Biochemist: How does a binder cover a mostly helical surface where small and greasy residues mingle with charged ones that are costly to strip of water? That is the problem at this site on TsaB from Chitinophagaceae, the dimerization subunit of the tRNA threonylcarbamoyltransferase complex.

The target sequence is: MGLILHIDTSAGVAAVSLAEKGRVLHYVENKQVNEHAAFIQPAIKDLAAAAKVSLAELDAVAVANGPGSYTGLRVGLASAKGICYALSKPLITIGTLPLMAHAAALKEQRDDILYAPMIDARRMEVFTGLYNSVGNEEMPPIAKILTNDFLVAKLLQSKILFFGTGAAKFEKICEHGNALFSGDYSMIDALAQLAYEAYKAHRFADLAYVEPLYLKEFYTGR

The starting minibinder, 65 residues long, is: MSEPEEFVDMAAELWKDPENREPLVKILVFIMKELFNEEEIEEVLERLKNLNPEVYEKLIEEYNA

Co-folded model of the target and the binder:
Amino acid sequence: MGLILHIDTSAGVAAVSLAEKGRVLHYVENKQVNEHAAFIQPAIKDLAAAAKVSLAELDAVAVANGPGSYTGLRVGLASAKGICYALSKPLITIGTLPLMAHAAALKEQRDDILYAPMIDARRMEVFTGLYNSVGNEEMPPIAKILTNDFLVAKLLQSKILFFGTGAAKFEKICEHGNALFSGDYSMIDALAQLAYEAYKAHRFADLAYVEPLYLKEFYTGR
Amino acid sequence: MSEPEEFVDMAAELWKDPENREPLVKILVFIMKELFNEEEIEEVLERLKNLNPEVYEKLIEEYNA
């Protein structure tokens, strides 16, 4: 009980994993940015074979739902929904920014800082959010054009770790002493843990209507 | 290689495993409908018809269901 397949194509590295009760049994990654569609279904077949299970034995499918790569998000969500449709399994969506924050918190083991994942959105823009060590939102996901005073009020009150593909852009313009910077974190274990918590809570997506989180940059109506 | 061409090659390769064909058809049709517009779907189906008519016939059955 609690056998979950996870798909994350929201970033440059595509990953699929199989976990039981939030503990990863097997995973496969693909660093070939332009081949996510050709990677996912064969990778899922290989994971099922390695675990000696059929896809029918899954209790749920989880997918990282963005923000992130437009093409990657569409492929990952389509693959997850396809499996859920074909096998009548519930779908779990996990936001990519809270996922990144959880991954960082697992690695850093600091409860005295805030976590600000940043995904590169070109030029001086990032997708970002703000989370405490237990995953509570201090600021919800936004698309932000970076300025040197971003989050200054929060930085006066707490240290903030900025990380992810967008963090280097902010590091170049932020001079606040409470701003900490790091790189990327593996999301494999974090996704399995968050998906299992959602599974236990029966937090499932509506297959007919779920879409990737794009933070509105693609659909302006103009 | 185009995304429709990559999808076709993937579908044909996965079809070689007879044990999982029935759920595979449903999965592939769903993915095709989510990823491709009508012109691209026509390209996928035409390429599949030429490459592997058995896959094509199963996918077109499910696509039209």
């Amino acid at each position: 009980m609690g056998l979950i397949l996870h798909i994350d194509t929201s970033a440059g590295v595509a990953a699929v994993s199989l976990a039981e009760k939030g503990r990863v049994l097997h995973y496969v990654e693909n660093k070939q940015v332009n081949e996510h569609a050709a990677f996912i279904q064969p990778a899922i077949k290989d994971l099922a074979a390695a675990a000696k299970v059929s896809l029918a034995e899954l209790d749920a499918v989880a997918v990282a739902n963005g923000p992130g790569s437009y093409t990657g998000l569409r492929v990952g969500l389509a693959s997850a929904k396809g499996i859920c449709y074909a096998l009548s399994k519930p779908l779990i969506t996990i936001g990519t920014l809270p996922l990144m924050a959880h991954a960082a918190a697992l690695k850093e083991q600091r409860d005295d800082i805030l976590y600000a994942p940043m995904i590169d959105a070109r030029r001086m823009e990032v997708f970002t959010g703000l989370y405490n060590s237990v995953g509570n939102e201090e600021m919800p996901p936004i698309a932000k054009i970076l300025t040197n005073d971003f989050l200054v009020a929060k930085l006066l009150q707490s240290k903030i770790l900025f990380f992810g593909t967008g963090a280097a852009k902010f590091e170049k313009i932020c001079e606040h002493g409470n701003a900490l910077f790091s790189g990327d974190y593996s999301m494999i274990d974090a996704l399995a843990q968050l998906a299992y918590e959602a599974y236990k809570a029966h937090r499932f997506a509506d297959l007919a209507y779920v879409e990737p989180l794009y933070l509105k940059e693609f659909y302006t109506g103009r | 290689m185009s995304e429709p061409e990559e999808f076709v090659d993937m579908a044909a390769e996965l079809w070689k495993d007879p044990e999982n064909r029935e759920p595979l058809v449903k999965i592939l049709v769903f993915i095709m409908k989510e990823l491709f517009n009508e012109e691209e779907i026509e390209e996928v189906l035409e390429r599949l018809k030429n490459l592997n008519p058995e896959v094509y016939e199963k996918l077109i059955e499910e696509y039209n269901a």

Structural biologist: Every structure and binding outcome here is computed, not measured. Each mutant is compared with the template, meaning the best design so far.

Biochemist: True or false: M10→L, in the binder's first helix, boosts affinity.

Structural biologist: False; predicted affinity goes down. Leucine is still nonpolar, but branched and less flexible. Neither the starting design nor this mutant has a reliable placement on the target, so contacts can't explain the drop.

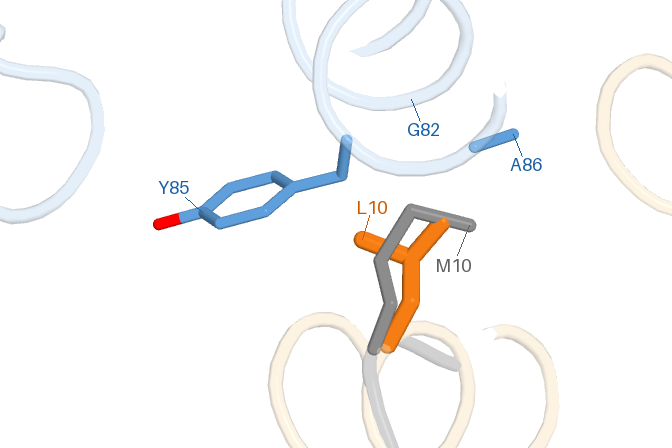
M10→L near target G82, Y85 and A86, with the old binder overlaid on the new pose, the old side chain gray, the new one orange and target residues blue. Dashes in these pictures mark polar contacts in a single prediction; the description keeps to bonds found in a majority of the models.

Biochemist: With M10→F instead, is the binder stronger or weaker?

Structural biologist: Weaker, by prediction. A rigid aromatic ring replaces a pliable chain, and how the binder sits remains uncertain.

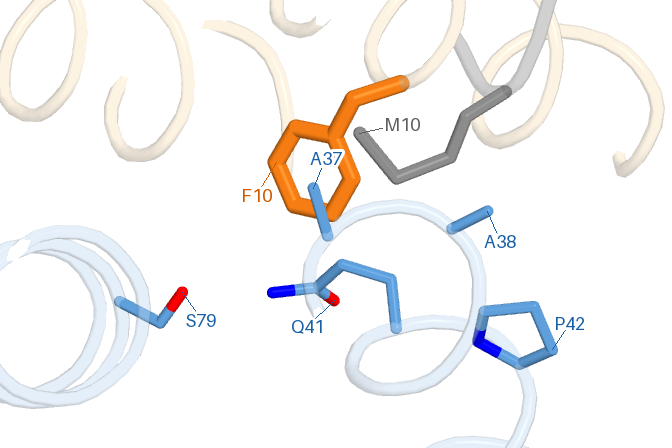
M10→F with target A37, A38, Q41, P42 and S79.

Biochemist: Is L35→I, in the binder's second helix, worth synthesizing for tighter binding?

Structural biologist: No, it is expected to bind worse. Isoleucine branches next to the backbone, which helices tolerate less well. That may contribute, but there are no trustworthy contacts to compare.

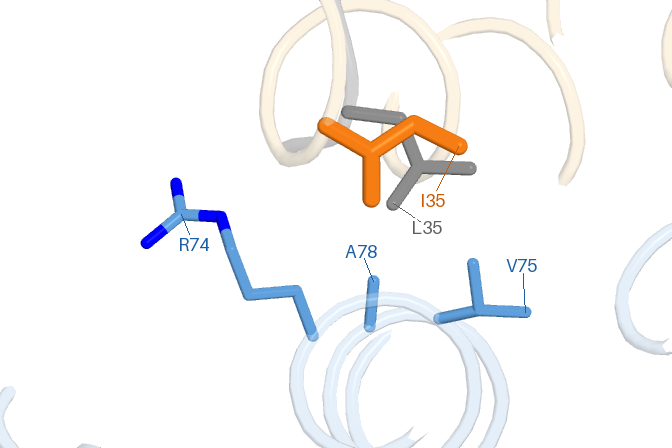
L35→I with target R74, V75 and A78.

Biochemist: True or false: I31→F, in that same helix, changes binding very little.

Structural biologist: False; modelled binding deteriorates. The swap adds nonpolar bulk without giving the binder a definite seat.

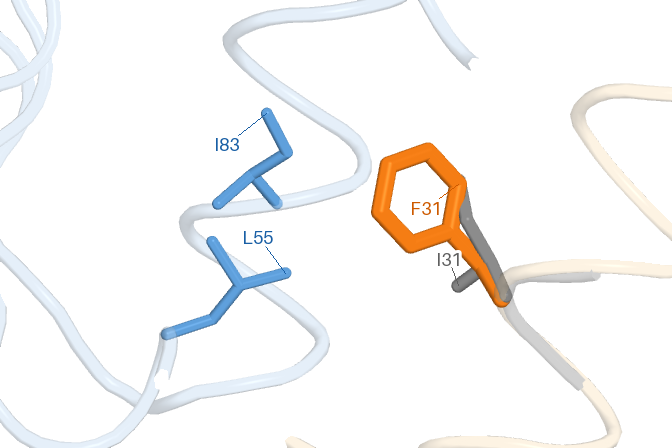
I31→F near target L55 and I83, with the old binder overlaid on the new pose.

Biochemist: Back in the first helix, M10→I raises affinity. True or false?

Structural biologist: False; computed affinity falls. Like leucine and phenylalanine, isoleucine gives up methionine's slender, unbranched shape. Perhaps that shape matters, though the binding geometry is too doubtful to tell.

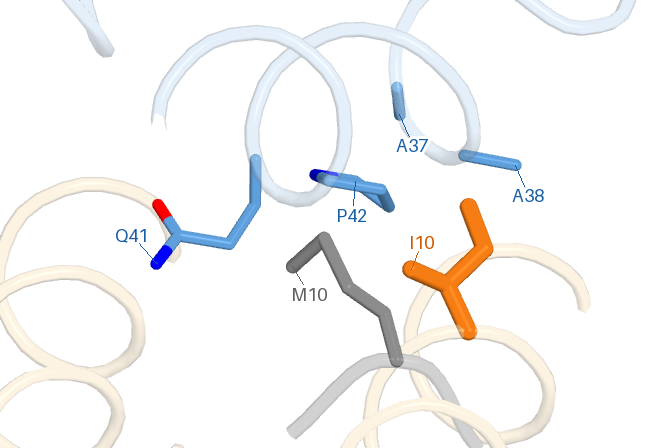
M10→I with target A37, A38, Q41 and P42.

Biochemist: Would you call I27→F, in the second helix, a stronger or weaker binder?

Structural biologist: Weaker in the predictions. Phenylalanine needs a broader, flatter space than isoleucine, but with neither version clearly docked, I can't point to a clash.

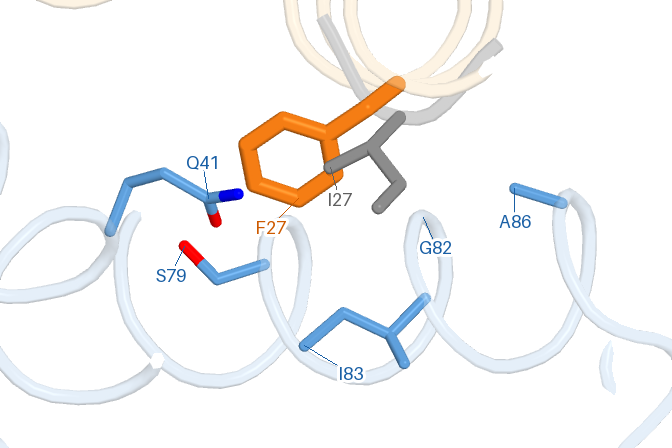
I27→F with target Q41, S79, G82, I83 and A86.

Biochemist: If I want tighter binding, should I make M10→Y?

Structural biologist: No, the prediction is worse binding, again without a dependable orientation. A ring bearing a hydroxyl also falls short of methionine, so the template keeps M10.

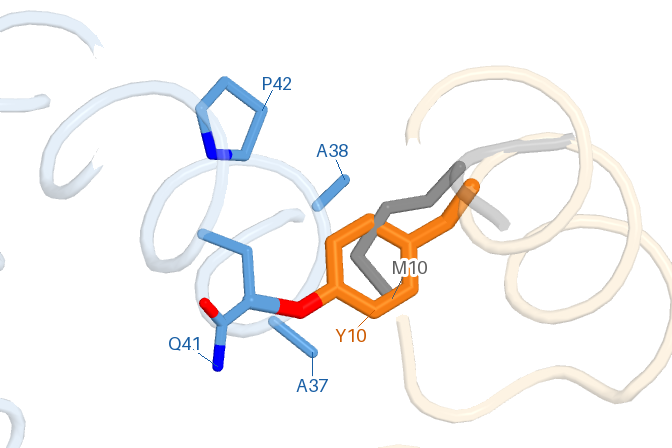
M10→Y with target A37, A38, Q41 and P42.

Biochemist: True or false: I31→D leaves binding much as it is.

Structural biologist: False; predicted binding worsens. Aspartate is a poor helix former, and its charge is expensive to bury. Either could hurt, but the uncertain structures can't distinguish them.

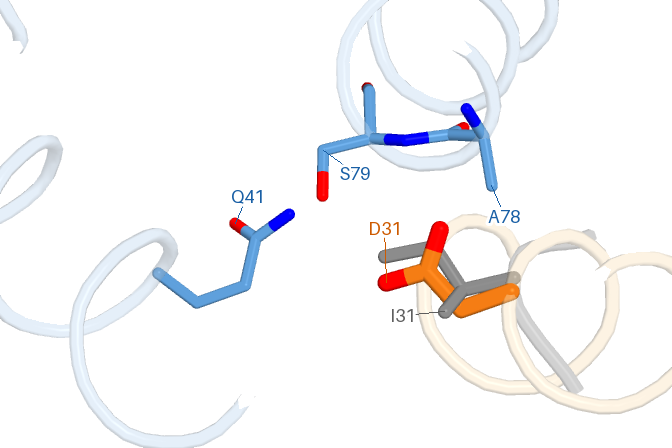
I31→D with target Q41, A78 and S79.

Biochemist: Is it true that E34→V, in the second helix, increases affinity?

Structural biologist: No, modelled affinity declines. The binder loses a negative charge and a long side chain, although I can't assign either residue a partner in these designs.

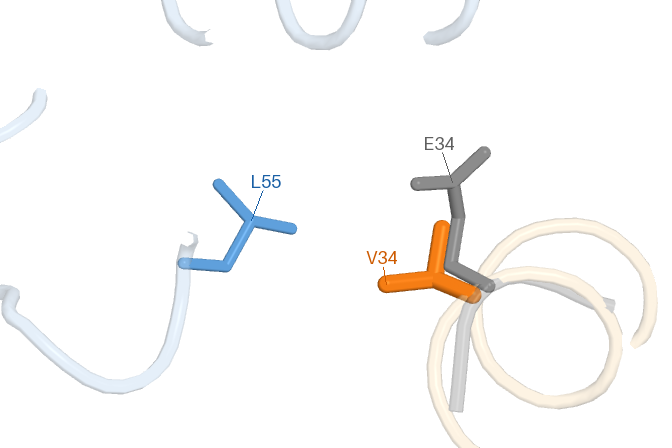
E34→V near target L55, with the old binder overlaid on the new pose.

Biochemist: Stronger or weaker with E6→N, in the first helix?

Structural biologist: Weaker, as computed. A shorter, neutral amide replaces the acid. Asparagine may destabilize the helix, but no reliable contacts account for the result.

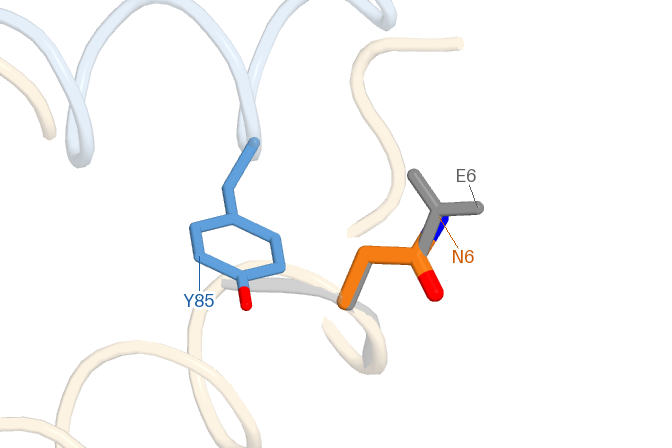
E6→N near target Y85, with the old binder overlaid on the new pose.

Biochemist: Is E34→M worth making for a tighter grip?

Structural biologist: No, it is predicted to bind worse, and its placement is unresolved. Methionine keeps the length that valine lacks, yet both lose, which suggests the charge matters. The template is still the starting design.

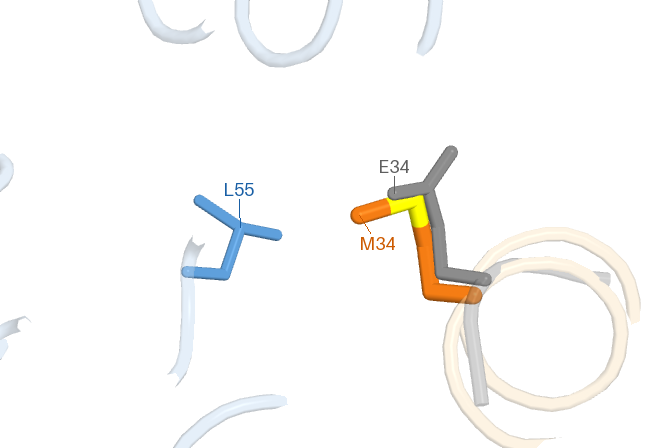
E34→M near target L55, with the old binder overlaid on the new pose.

Biochemist: True or false: L24→Y, in the second helix, makes little difference.

Structural biologist: False; predicted binding improves greatly. With leucine the binder has no well-defined position, whereas with tyrosine it settles onto the site, Y24 lying against target K45. Lysine carries its charge on a long hydrocarbon stem. A tyrosine ring can cover that stem while its hydroxyl tolerates polar surroundings, which may be why it suits this spot. This mutant becomes the template.

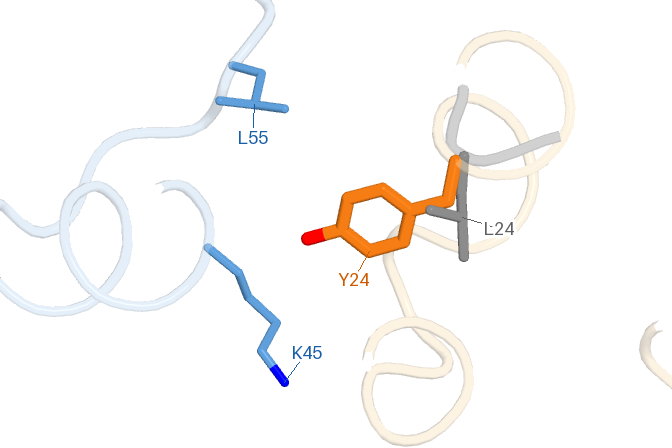
L24→Y with target K45 and L55.

Biochemist: Next door in the binder, P23→I boosts affinity. True or false?

Structural biologist: True, computed affinity goes up. Proline only grazes target A86 and L87, while isoleucine makes firm contact with L87. Elsewhere, binder L14 loses its contact with target K45. Burying the two greasy side chains together plausibly outweighs that loss, and replacing proline also frees the local backbone. I23 joins Y24 in the template.

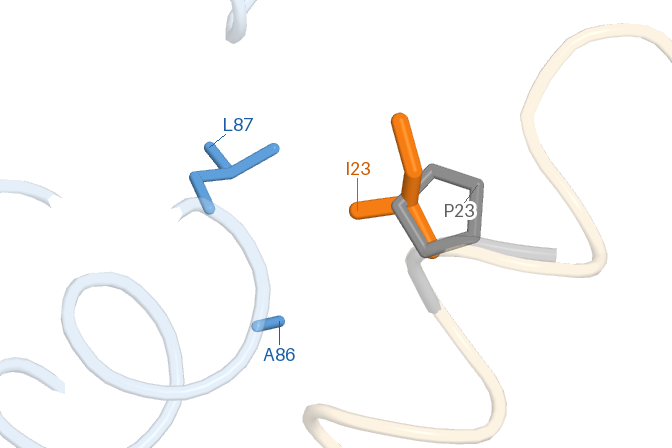
P23→I with target A86 and L87.

Biochemist: Does K26→V, further along that helix, give a stronger or weaker binder?

Structural biologist: Neither; it is predicted to be comparable. Lysine rests on target A86, and valine touches both Y85 and A86. Binder E6 also meets target A38, while target K45 gains packing from binder L14 and a backbone hydrogen bond with binder E13. However, binder I27 leaves target Q41. The changes may offset one another, so extra contacts needn't mean a better design. The template keeps K26.

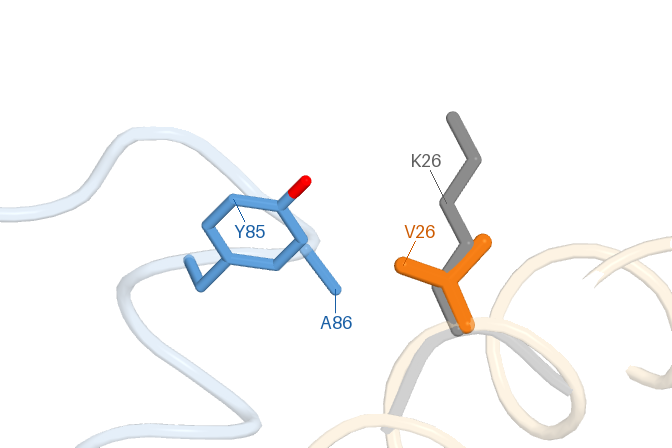
K26→V with target Y85 and A86.

Biochemist: Is L59→F, in the binder's fourth helix, worth synthesizing?

Structural biologist: Yes, likely so, since it is predicted to bind better. Neither residue keeps any lasting contact with the target, yet the interface shifts. Binder M10 now reaches target A38, and binder Y24 reaches target L55. Meanwhile, binder E13 gives up its packing against target P42 and its salt bridge with target K45. My inference is that the larger ring adjusts how the binder's helices fit together. F59 is carried forward.

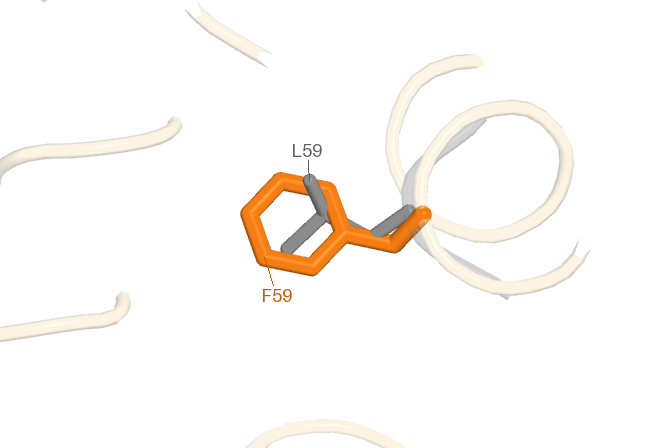
L59→F, with no target residue near enough to be drawn.

Biochemist: True or false: N50→E, in the third helix, hardly changes binding.

Structural biologist: True, according to the prediction. Neither the amide nor the acid engages the target consistently, so the added charge presumably has no partner there. N50 stays.

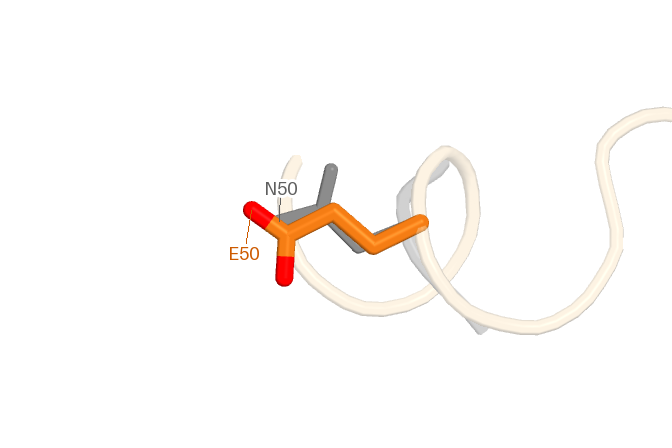
N50→E, with no target residue near enough to be drawn.

Biochemist: True or false: L35→Q, in the second helix, raises affinity.

Structural biologist: False; expected affinity drops. Leucine nestles against target R74, V75 and A78. Glutamine keeps the contacts with V75 and A78, but trades packing on R74 for a hydrogen bond to its backbone. That bond probably doesn't repay the cost of pulling an amide out of water onto a nonpolar patch. The template retains leucine.

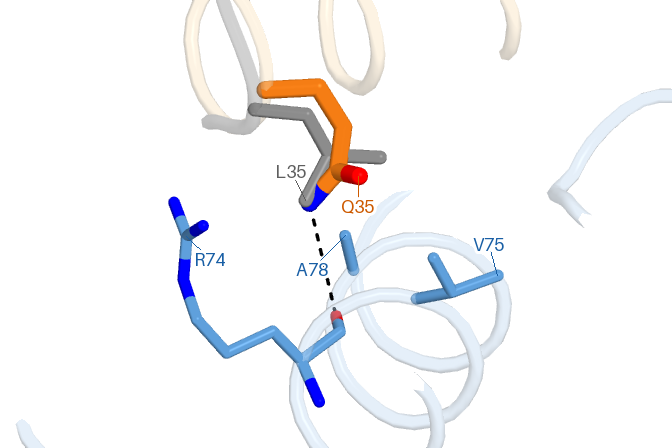
L35→Q with target R74, V75 and A78.

Biochemist: Which design ranks best overall?

Structural biologist: The one combining L24→Y, P23→I and L59→F. It is predicted to bind far better than the start, with a confidently modelled interface.

Its sequence is: MSEPEEFVDMAAELWKDPENREIYVKILVFIMKELFNEEEIEEVLERLKNLNPEVYEKFIEEYNA

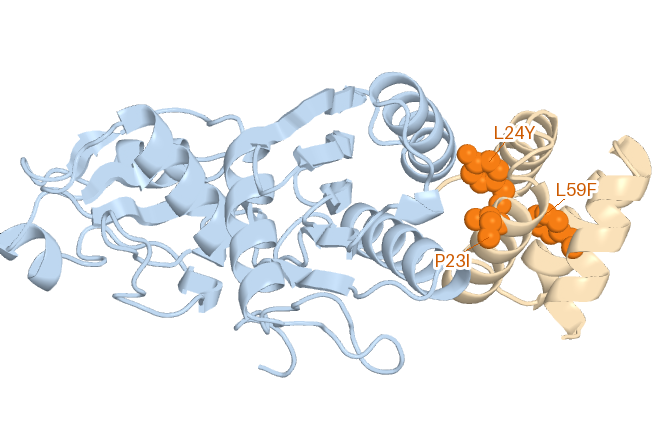
The whole final complex, with the target pale blue, the binder pale orange and the side chains that differ from the start as orange spheres.

Biochemist: So what does this target want from a binder?

Structural biologist: The predictions favor a largely nonpolar face built from the first two helices, with the second doing most of the packing. They favor tyrosine at binder position 24, against target K45 and L55, and an aliphatic side chain at 23, against target L87.

Along that helix, binder I27 covers target Q41, G82, I83 and A86, and binder F30 lies across target K81, G82 and Y85. Binder I31 meets target Q41 and S79, and binder L35 covers target R74, V75 and A78. The target's glycine and alanines probably let these side chains approach closely. From the first helix, binder M10 contacts target A38, Q41 and P42, and binder L14 contacts target Q41 and, in the final model, K45.

Charged residues contribute too. Binder E34 touches target A78 and forms a salt bridge with target K81, which fits the poorer showing of both neutral replacements. Binder D17 and K26 lean on target K45 and A86 respectively, though valine does about as well at 26. Away from the interface, phenylalanine at binder position 59 seems to help indirectly.

Biochemist: And what should I avoid?

Structural biologist: The predictions disfavor phenylalanine at binder positions 27 and 31, aspartate at 31, isoleucine or glutamine at 35, branched or aromatic replacements for M10, and removing the acid at 34. Binder E6 sits near the like charge of target E35, yet asparagine there fares worse, which the contacts don't explain. Apart from L35→Q, those swaps are judged on a binder with no settled placement, so their structural reading is tentative. Overall, the predictions favor nonpolar side chains shaped to each patch, an acid facing target K81, and a tyrosine alongside target K45.